# Minibinder variants against a glutathione S-transferase/GST-like protein

Target sequence: MPAEVILYHWEPNANSGKPMLTLAEKGVEYESRYTDLLNFDQHRPEYLKMNPLGTIPVMTHGDRVLTESTAIMEYVNEAFEGPQLMPASPVERQQVRWWMKFMDQWLAPSFSMIGWSIFVGPSVRARNPEDLEAAIKRIPMAERRMAWRKALYNQFSAEELAESQRRVTKGIRILEEKLSQSTWLVGEQYTLADINGFNLAYALPLSQPDLSNDQKTPHIMEWLRKIYERPATKKTWALGRTELTRRVKILERGETA

Starting binder sequence: MVDFDKLSNSKKKELLALFAAQFADDMGVTLVDNKDGSDSVVVVERDEDGKPIEFIFTYPKDS

A model of the two together, with the target as the first chain:
């Protein structure tokens, strides 16, 4: 191995998990450098020199510096020997990228809105609103300030929530239908689509238990468990440092969802 | 739709932490086991200078 591979990463259930799992699936040895968000490791001068945005993960390969988790996945598949994670034909490659965009652009924003309204809101409203306003005012991005304020003042409308839930419900149906017809998201080949999709979808039976479970979505559950059982997935998730973020108990052998 | 108010404190903690980890590349999240037996989820935003803005959510242990 002529060039050293270093991955600066956080928890495997965050965006870091995408390149971590991709590297593991390719059989690429890398130096794991856990980058603790709470110690602000990503804001140290040496880290910011590599990635001025301060985001995690970052991969170095020799003198090359690579950022953006999904872009890193594609680089890893192309740059290293090992199992191919993209199909050969252009139409199948388009389908892999279609699924990655579907997860990132259709499903993820709807989960984000539900999360702000349903998970964050009640916890925020249990606190002193004057203290929270002082903290929120310091946030530089207006969109983020708005999300916190909507959570604080209970201003996510019923219509917004219904639309987000409609998209999640439809997305779960689309996933279940596809997986009823094929082993993986793109036919019979395990690809970057499955790695990317798992990073979002593993949480479905946790956050949407009435819609995604062994009875209603048996094919999603089988797909999640197949990925969770892979040696590369076990290796990746073992690098997590918190119990809530390093393992998915409902996907373990003998558990029911 | 999940009814958050009917969830155990452990489940509330889990879902808040999952949300923050999945959707906040520039937001920090950690779990804290407090000495009094409660648990906290710490969500971190950053100001213009990159300094932390901590949002701490504390959940008593389920009985």

All structures and binding outcomes were computed predictions, and none was tested experimentally.

## Glutamate in place of Lys13

Glutamate in place of Lys13, within the binder's helix, was predicted to disfavor binding relative to the starting design. The lysine had no steady target contact, and the variant could not be placed confidently, so contacts did not explain the loss. The starting sequence remained the working design.

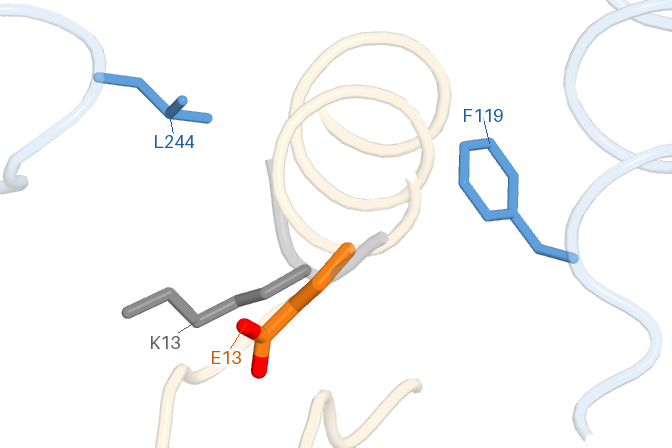
Glutamate (orange) in place of binder Lys13 (gray), with target Phe119 and Leu244 in blue. Only one of the repeated predictions is pictured each time, with dashes for its possible hydrogen bonds; some don't hold up in repeat predictions, and the text doesn't count them.

## Replacement of Lys13, Phe19 and Tyr59

With valine in place of Lys13 and serine in place of both Phe19 and Tyr59, predicted binding was far weaker than for the working design. Phe19, on the binder's helix, had rested against target Ser112, Gly115, Trp116 and Val120, while Tyr59, on its third strand, had hydrogen-bonded to target Ser123. The variant had no reliable pose and was dropped. Loss of the Phe19 ring was a plausible cause, although it was not isolated.

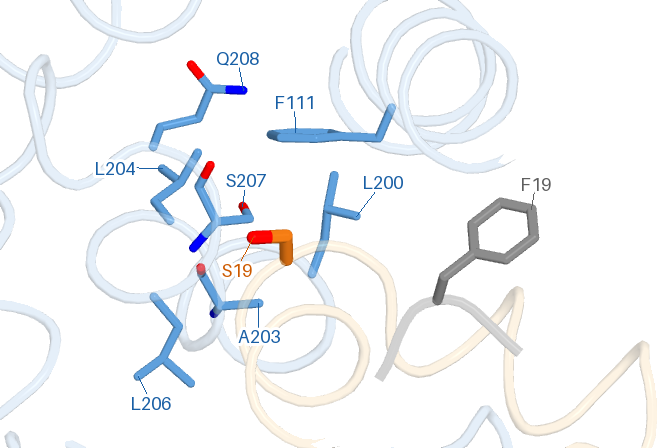
Serine in place of binder Phe19, overlaid on the earlier design's pose, with target Phe111, Leu200, Ala203 and Ser207.

## Aspartate in place of Glu48

The variant with aspartate in place of Glu48 was expected to keep the affinity of the working design. Both acids met target Pro140 from a binder loop, suggesting that the difference in length mattered little. Glu48 was retained.

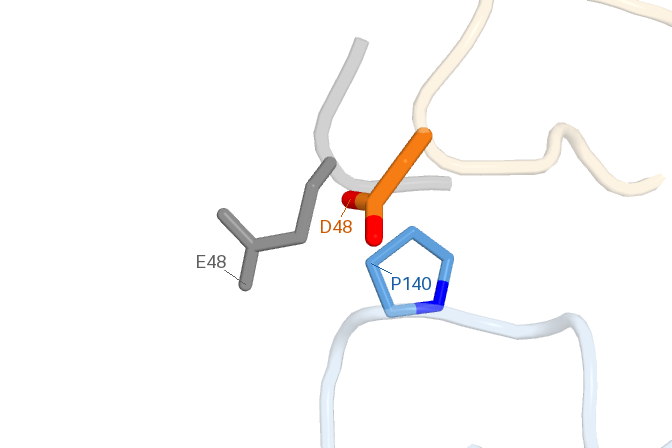
Aspartate in place of binder Glu48, with target Pro140.

## Threonine in place of Asp5

Threonine in place of Asp5 essentially left modelled binding as it was. This loop residue went from grazing target Pro122 to resting against it, and binder Leu16 reached target Phe119. The added contacts brought no clear benefit, and Asp5 stayed.

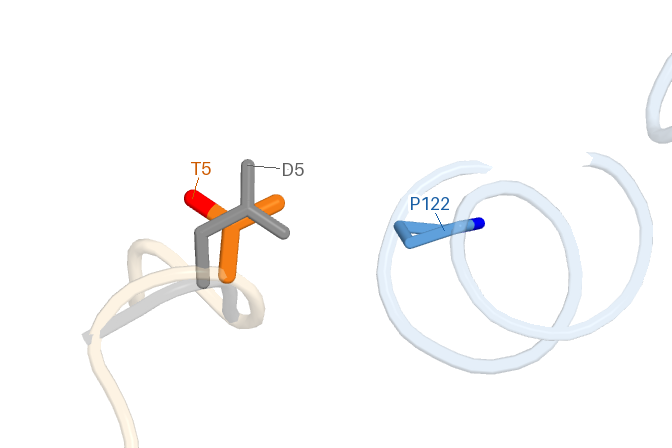
Threonine in place of binder Asp5, with target Pro122.

## Glutamate in place of Val44

Glutamate in place of Val44, within the binder's second strand, had a neutral influence on predicted binding. Valine had packed against target Leu38 and Phe40, which glutamate only brushed. Packing of binder Glu45 with target Trp148 and of binder Pro52 with target Phe40 also lapsed. These contacts appeared dispensable, but the replacement offered no advantage and was not kept.

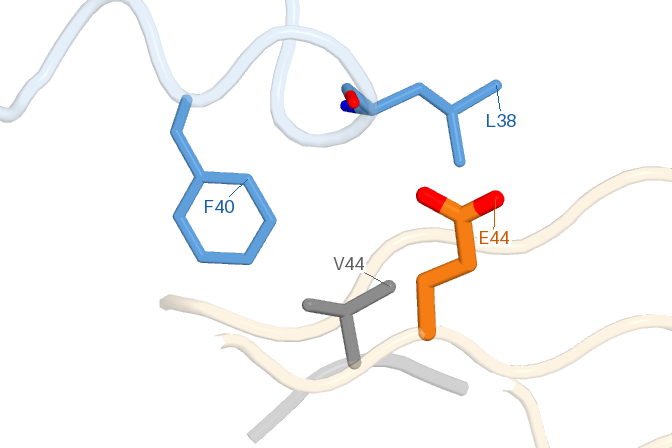
Glutamate in place of binder Val44, with target Leu38 and Phe40.

## Replacement of Leu15, Phe23 and Phe57

Against the working design, glutamine in place of Leu15, arginine in place of Phe23 and valine in place of Phe57 gave weaker predicted binding. On the binder's helix, Leu15 had contacted target Phe119, and Phe23 had met target Ala108, Phe111 and Ser112. On its third strand, Phe57 had lain against target Ser123, Val124, Arg127 and Trp148. No dependable bound arrangement emerged, and the variant was discarded. Reduced hydrophobic packing may have been responsible, but no single replacement could be blamed.

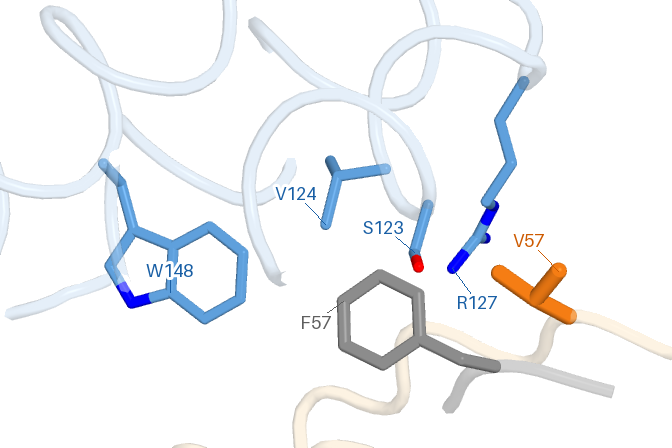
Valine in place of binder Phe57, with target Ser123, Val124, Arg127 and Trp148.

## Replacement of Phe23, Leu31 and Arg46

The variant with methionine in place of Phe23, tryptophan in place of Leu31 and tyrosine in place of Arg46 was predicted to match the working design's affinity. Methionine only skimmed target Ser112, and tryptophan, on the first strand, met target Thr242 instead of Leu244. Tyrosine, on the second strand, preserved arginine's hydrogen bond to the target Leu37 backbone and its packing with target Phe40 and His43. The binder's Phe23 ring thus seemed nonessential in this combination. None of the replacements was carried forward.

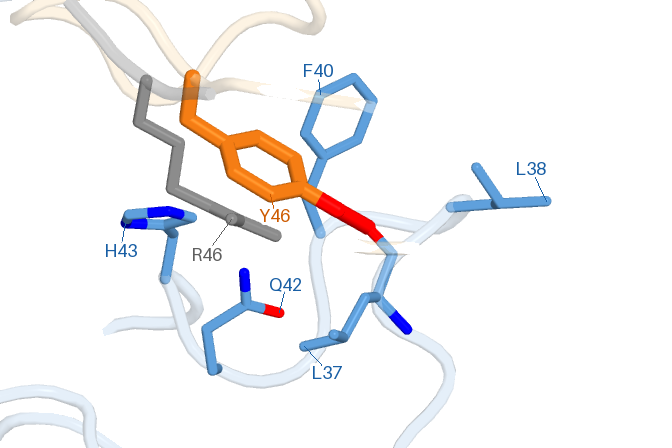
Tyrosine in place of binder Arg46, with target Leu37, Phe40 and His43.

## Glutamate in place of Lys51

In effect, glutamate in place of Lys51 left computed binding unchanged. Either side chain on the third strand made only marginal contact with target Arg138, probably too little for the charge reversal to matter. Lys51 was retained.

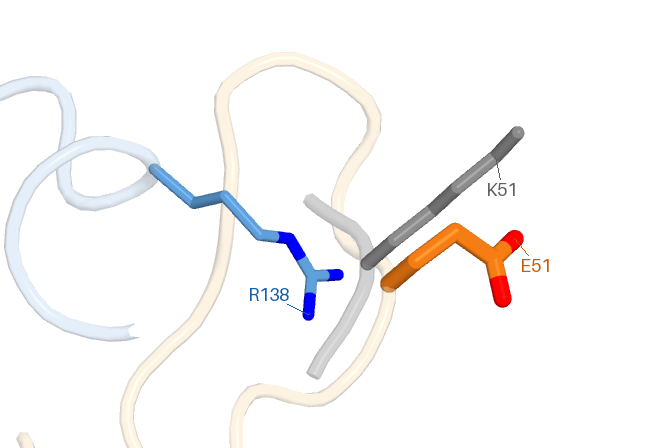
Glutamate in place of binder Lys51, with target Arg138.

## Phenylalanine in place of Ala20

Phenylalanine in place of Ala20, within the binder's helix, strongly favored predicted binding. Alanine had made no lasting target contact, whereas the ring reached target Val120 and Trp148, probably filling a hydrophobic gap that a methyl group could not span. Binder Leu16 also gained contact with target Phe119, while binder Glu45 and Pro52 stopped packing against target Trp148 and Phe40, respectively. This variant became the working design.

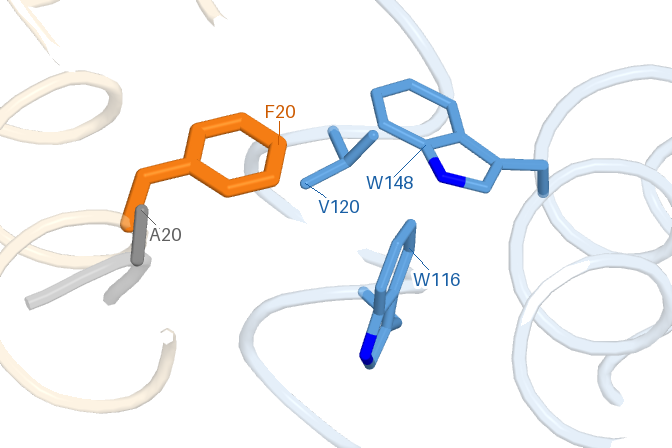
Phenylalanine in place of binder Ala20, with target Trp116, Val120 and Trp148.

## Methionine in place of Glu14

Compared with the new working design, methionine in place of Glu14 gave weaker modelled binding. Both residues merely grazed target Leu244 from the helix. Binder Leu15 gained contact with target Ser207, and binder Arg46 a hydrogen bond to target His43, but binder Phe19 and Val44 lost their respective contacts with target Phe119 and Leu38. These mixed shifts offered no clear explanation, and Glu14 stayed.

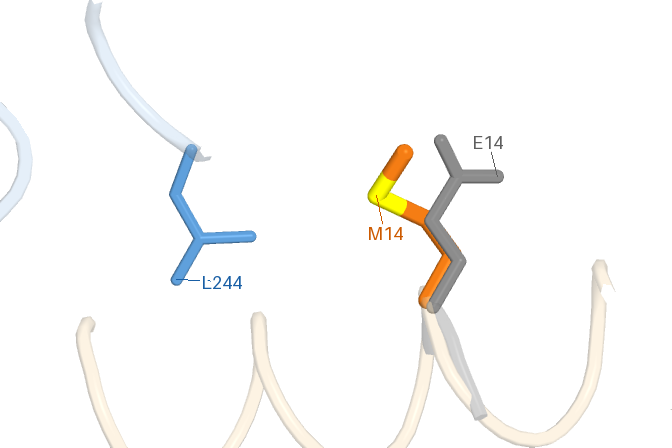
Methionine in place of binder Glu14, with target Leu244.

## Replacement of Gln22, Phe23 and Leu31

The variant with methionine in place of Gln22, glutamine in place of Phe23 and valine in place of Leu31 was expected to retain the working design's affinity. In the binder's helix, position 22 traded hydrogen bonds to the backbone of target Asn199 and Leu200 for packing against target Leu200 and Ala203. The new glutamine and valine only lightly touched target Ser112 and Leu244, respectively, while binder Phe20 gained contact with target Trp116. Gains and losses may have cancelled, and the variant was not adopted.

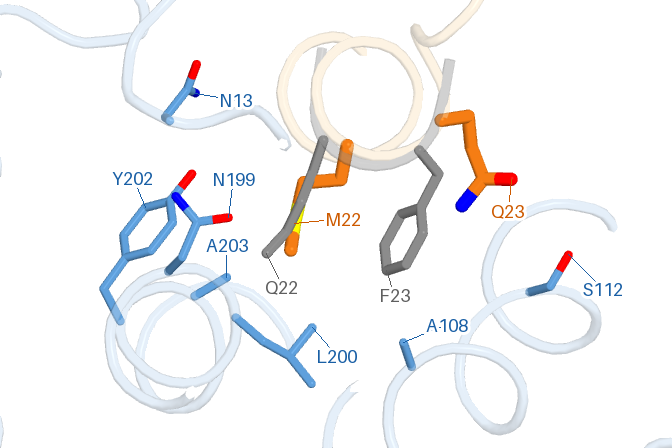
Methionine and glutamine in place of binder Gln22 and Phe23, with target Ser112, Asn199, Leu200 and Ala203.

## Replacement of Phe19, Ile56 and Phe57

Together, glutamate in place of Phe19, tyrosine in place of Ile56 and methionine in place of Phe57 greatly reduced predicted binding. Both binder rings had packed against helical parts of the target, and the backbone of binder Ile56 had hydrogen-bonded to target Arg127. The variant could not be positioned with confidence and was dropped. A charge facing target Trp116 and Val120 would probably be costly to bury, although that effect was not isolated.

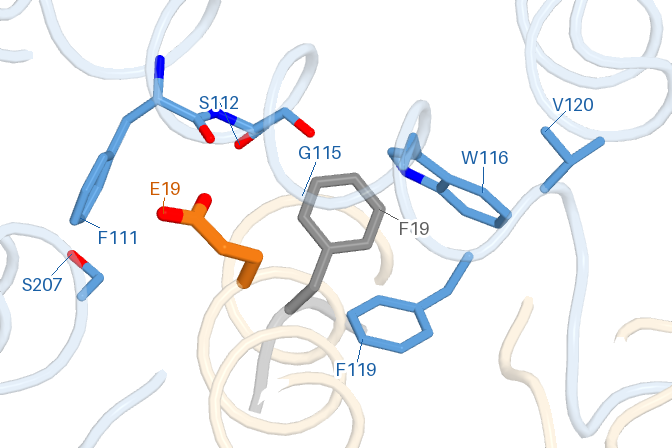
Glutamate in place of binder Phe19, with target Ser112, Gly115, Trp116, Phe119 and Val120.

## Tyrosine in place of Asp47

Tyrosine in place of Asp47, within the binder's second strand, was predicted to disfavor binding. Aspartate had formed a salt bridge with target Arg138, whereas the uncharged ring only skimmed target Arg138 and Pro140. Binder Val43 also lost contact with target Trp148. A new backbone hydrogen bond from binder Lys51 to target Arg138 and renewed packing of binder Pro52 with target Phe40 apparently did not compensate. Asp47 was retained.

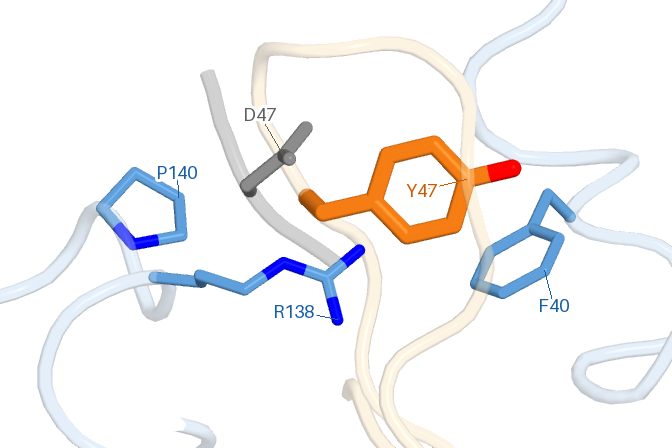
Tyrosine in place of binder Asp47, with target Phe40, Arg138 and Pro140.

## Histidine in place of Arg46

Relative to the working design, histidine in place of Arg46 gave stronger predicted binding. Arginine had hydrogen-bonded to the backbone of target Leu38 and lain against target Phe40 and His43. Histidine kept only the Phe40 contact, so contacts alone did not explain the gain. The replacement was carried forward.

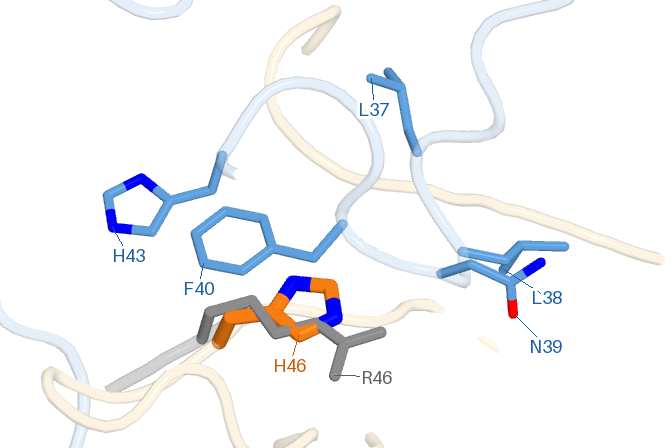
Histidine in place of binder Arg46, with target Leu38, Phe40 and His43.

## Replacement of Met1, Phe19 and Asp47

The variant with serine in place of Met1, tryptophan in place of Phe19 and glycine in place of Asp47 was predicted to suffer a large loss of affinity. Serine gave up the terminal methionine's packing with target Ile118 and Gln165, and glycine removed the salt bridge to target Arg138. Tryptophan kept phenylalanine's contacts and added a hydrogen bond to the target Phe111 backbone. The lost interactions were plausible causes, though strain from the larger ring could not be excluded. The variant was discarded.

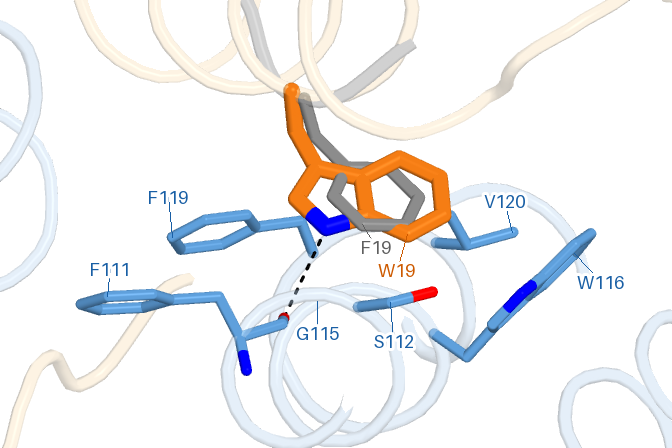
Tryptophan in place of binder Phe19, with target Phe111, Ser112, Gly115, Trp116, Phe119 and Val120.

## Replacement of Phe23, Leu31 and Ser63

The net effect of glutamate in place of Phe23, valine in place of Leu31 and asparagine in place of Ser63 was to boost predicted binding. Glutamate exchanged the ring's contacts for hydrogen bonds to target Ser112 and Trp116, whose hydroxyl and indole NH can both donate to a carboxylate. Valine maintained contact with target Leu244, and the binder's last residue still had no steady partner. Binder Lys11 gained a hydrogen bond to the target Leu206 backbone, while binder Gln22 lost its bond to target Leu200. Glutamate was a likely contributor but was never tested alone. All three replacements entered the working design.

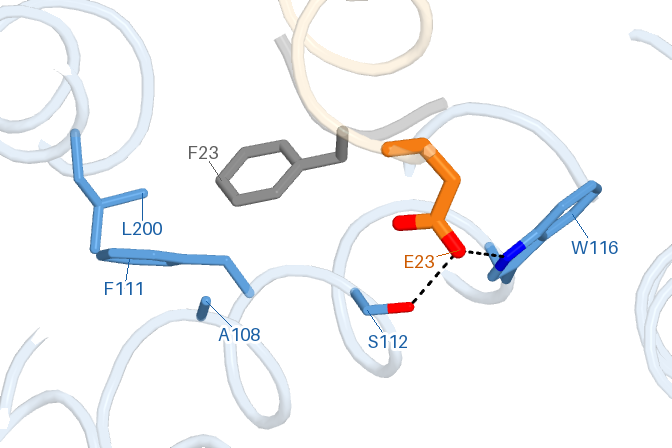
Glutamate in place of binder Phe23, with target Ala108, Phe111, Ser112, Trp116 and Leu200.

## Leucine in place of Val29

Leucine in place of Val29, within the binder's first strand, strongly disfavored predicted binding. Both side chains rested against target Trp10, and binder Gln22 gained packing with target Leu200, so the contacts did not account for the loss. The smaller, β-branched valine may have suited the strand better, and it was retained.

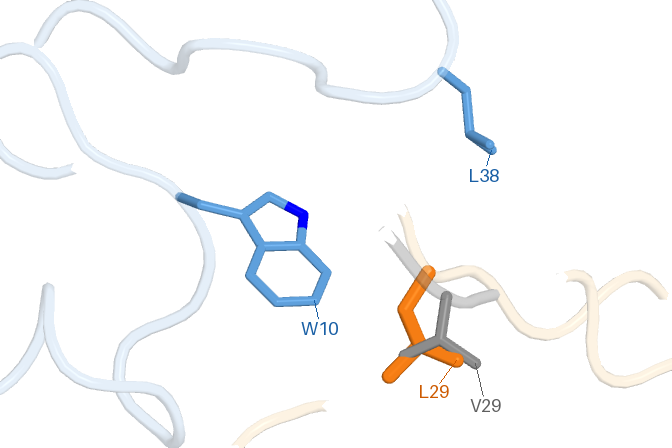
Leucine in place of binder Val29, with target Trp10 and Leu38.

## The final design and the target's preferences

The best design overall carried phenylalanine in place of Ala20, glutamate in place of Phe23, valine in place of Leu31, histidine in place of Arg46 and asparagine in place of Ser63. Its interface was modelled with confidence, and its predicted binding was far better than that of the starting design.

Final binder sequence: MVDFDKLSNSKKKELLALFFAQEADDMGVTVVDNKDGSDSVVVVEHDEDGKPIEFIFTYPKDN

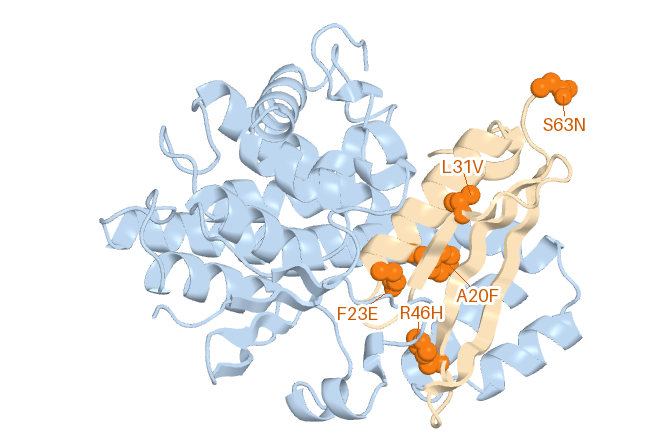
The final complex, with the target in pale blue, the binder in pale orange and side chains that differ from the start as orange spheres.

The predictions favored a binder helix with phenylalanines at positions 19 and 20, together covering target Trp116, Val120 and Trp148. Only position 20 was tested alone, but every combination that replaced Phe19 fared far worse. Glutamate at binder position 23, accepting hydrogen bonds from target Ser112 and Trp116, was favored as part of a combination. On the binder's strands, the predictions favored valine at 29 against target Trp10, histidine at 46 against target Phe40 and aspartate at 47 paired with target Arg138. The final interface also kept hydrophobic packing by binder Ile53, Phe55 and Phe57, and salt bridges from binder Asp26 and Glu45 to target Arg144, although their individual contributions were untested.

Binder positions 5, 44, 48 and 51 tolerated the replacements tried. The predictions argued against glutamate at 13, methionine at 14, tyrosine at 47 and especially leucine at 29, as well as against the combinations that replaced binder Phe19 or Phe57.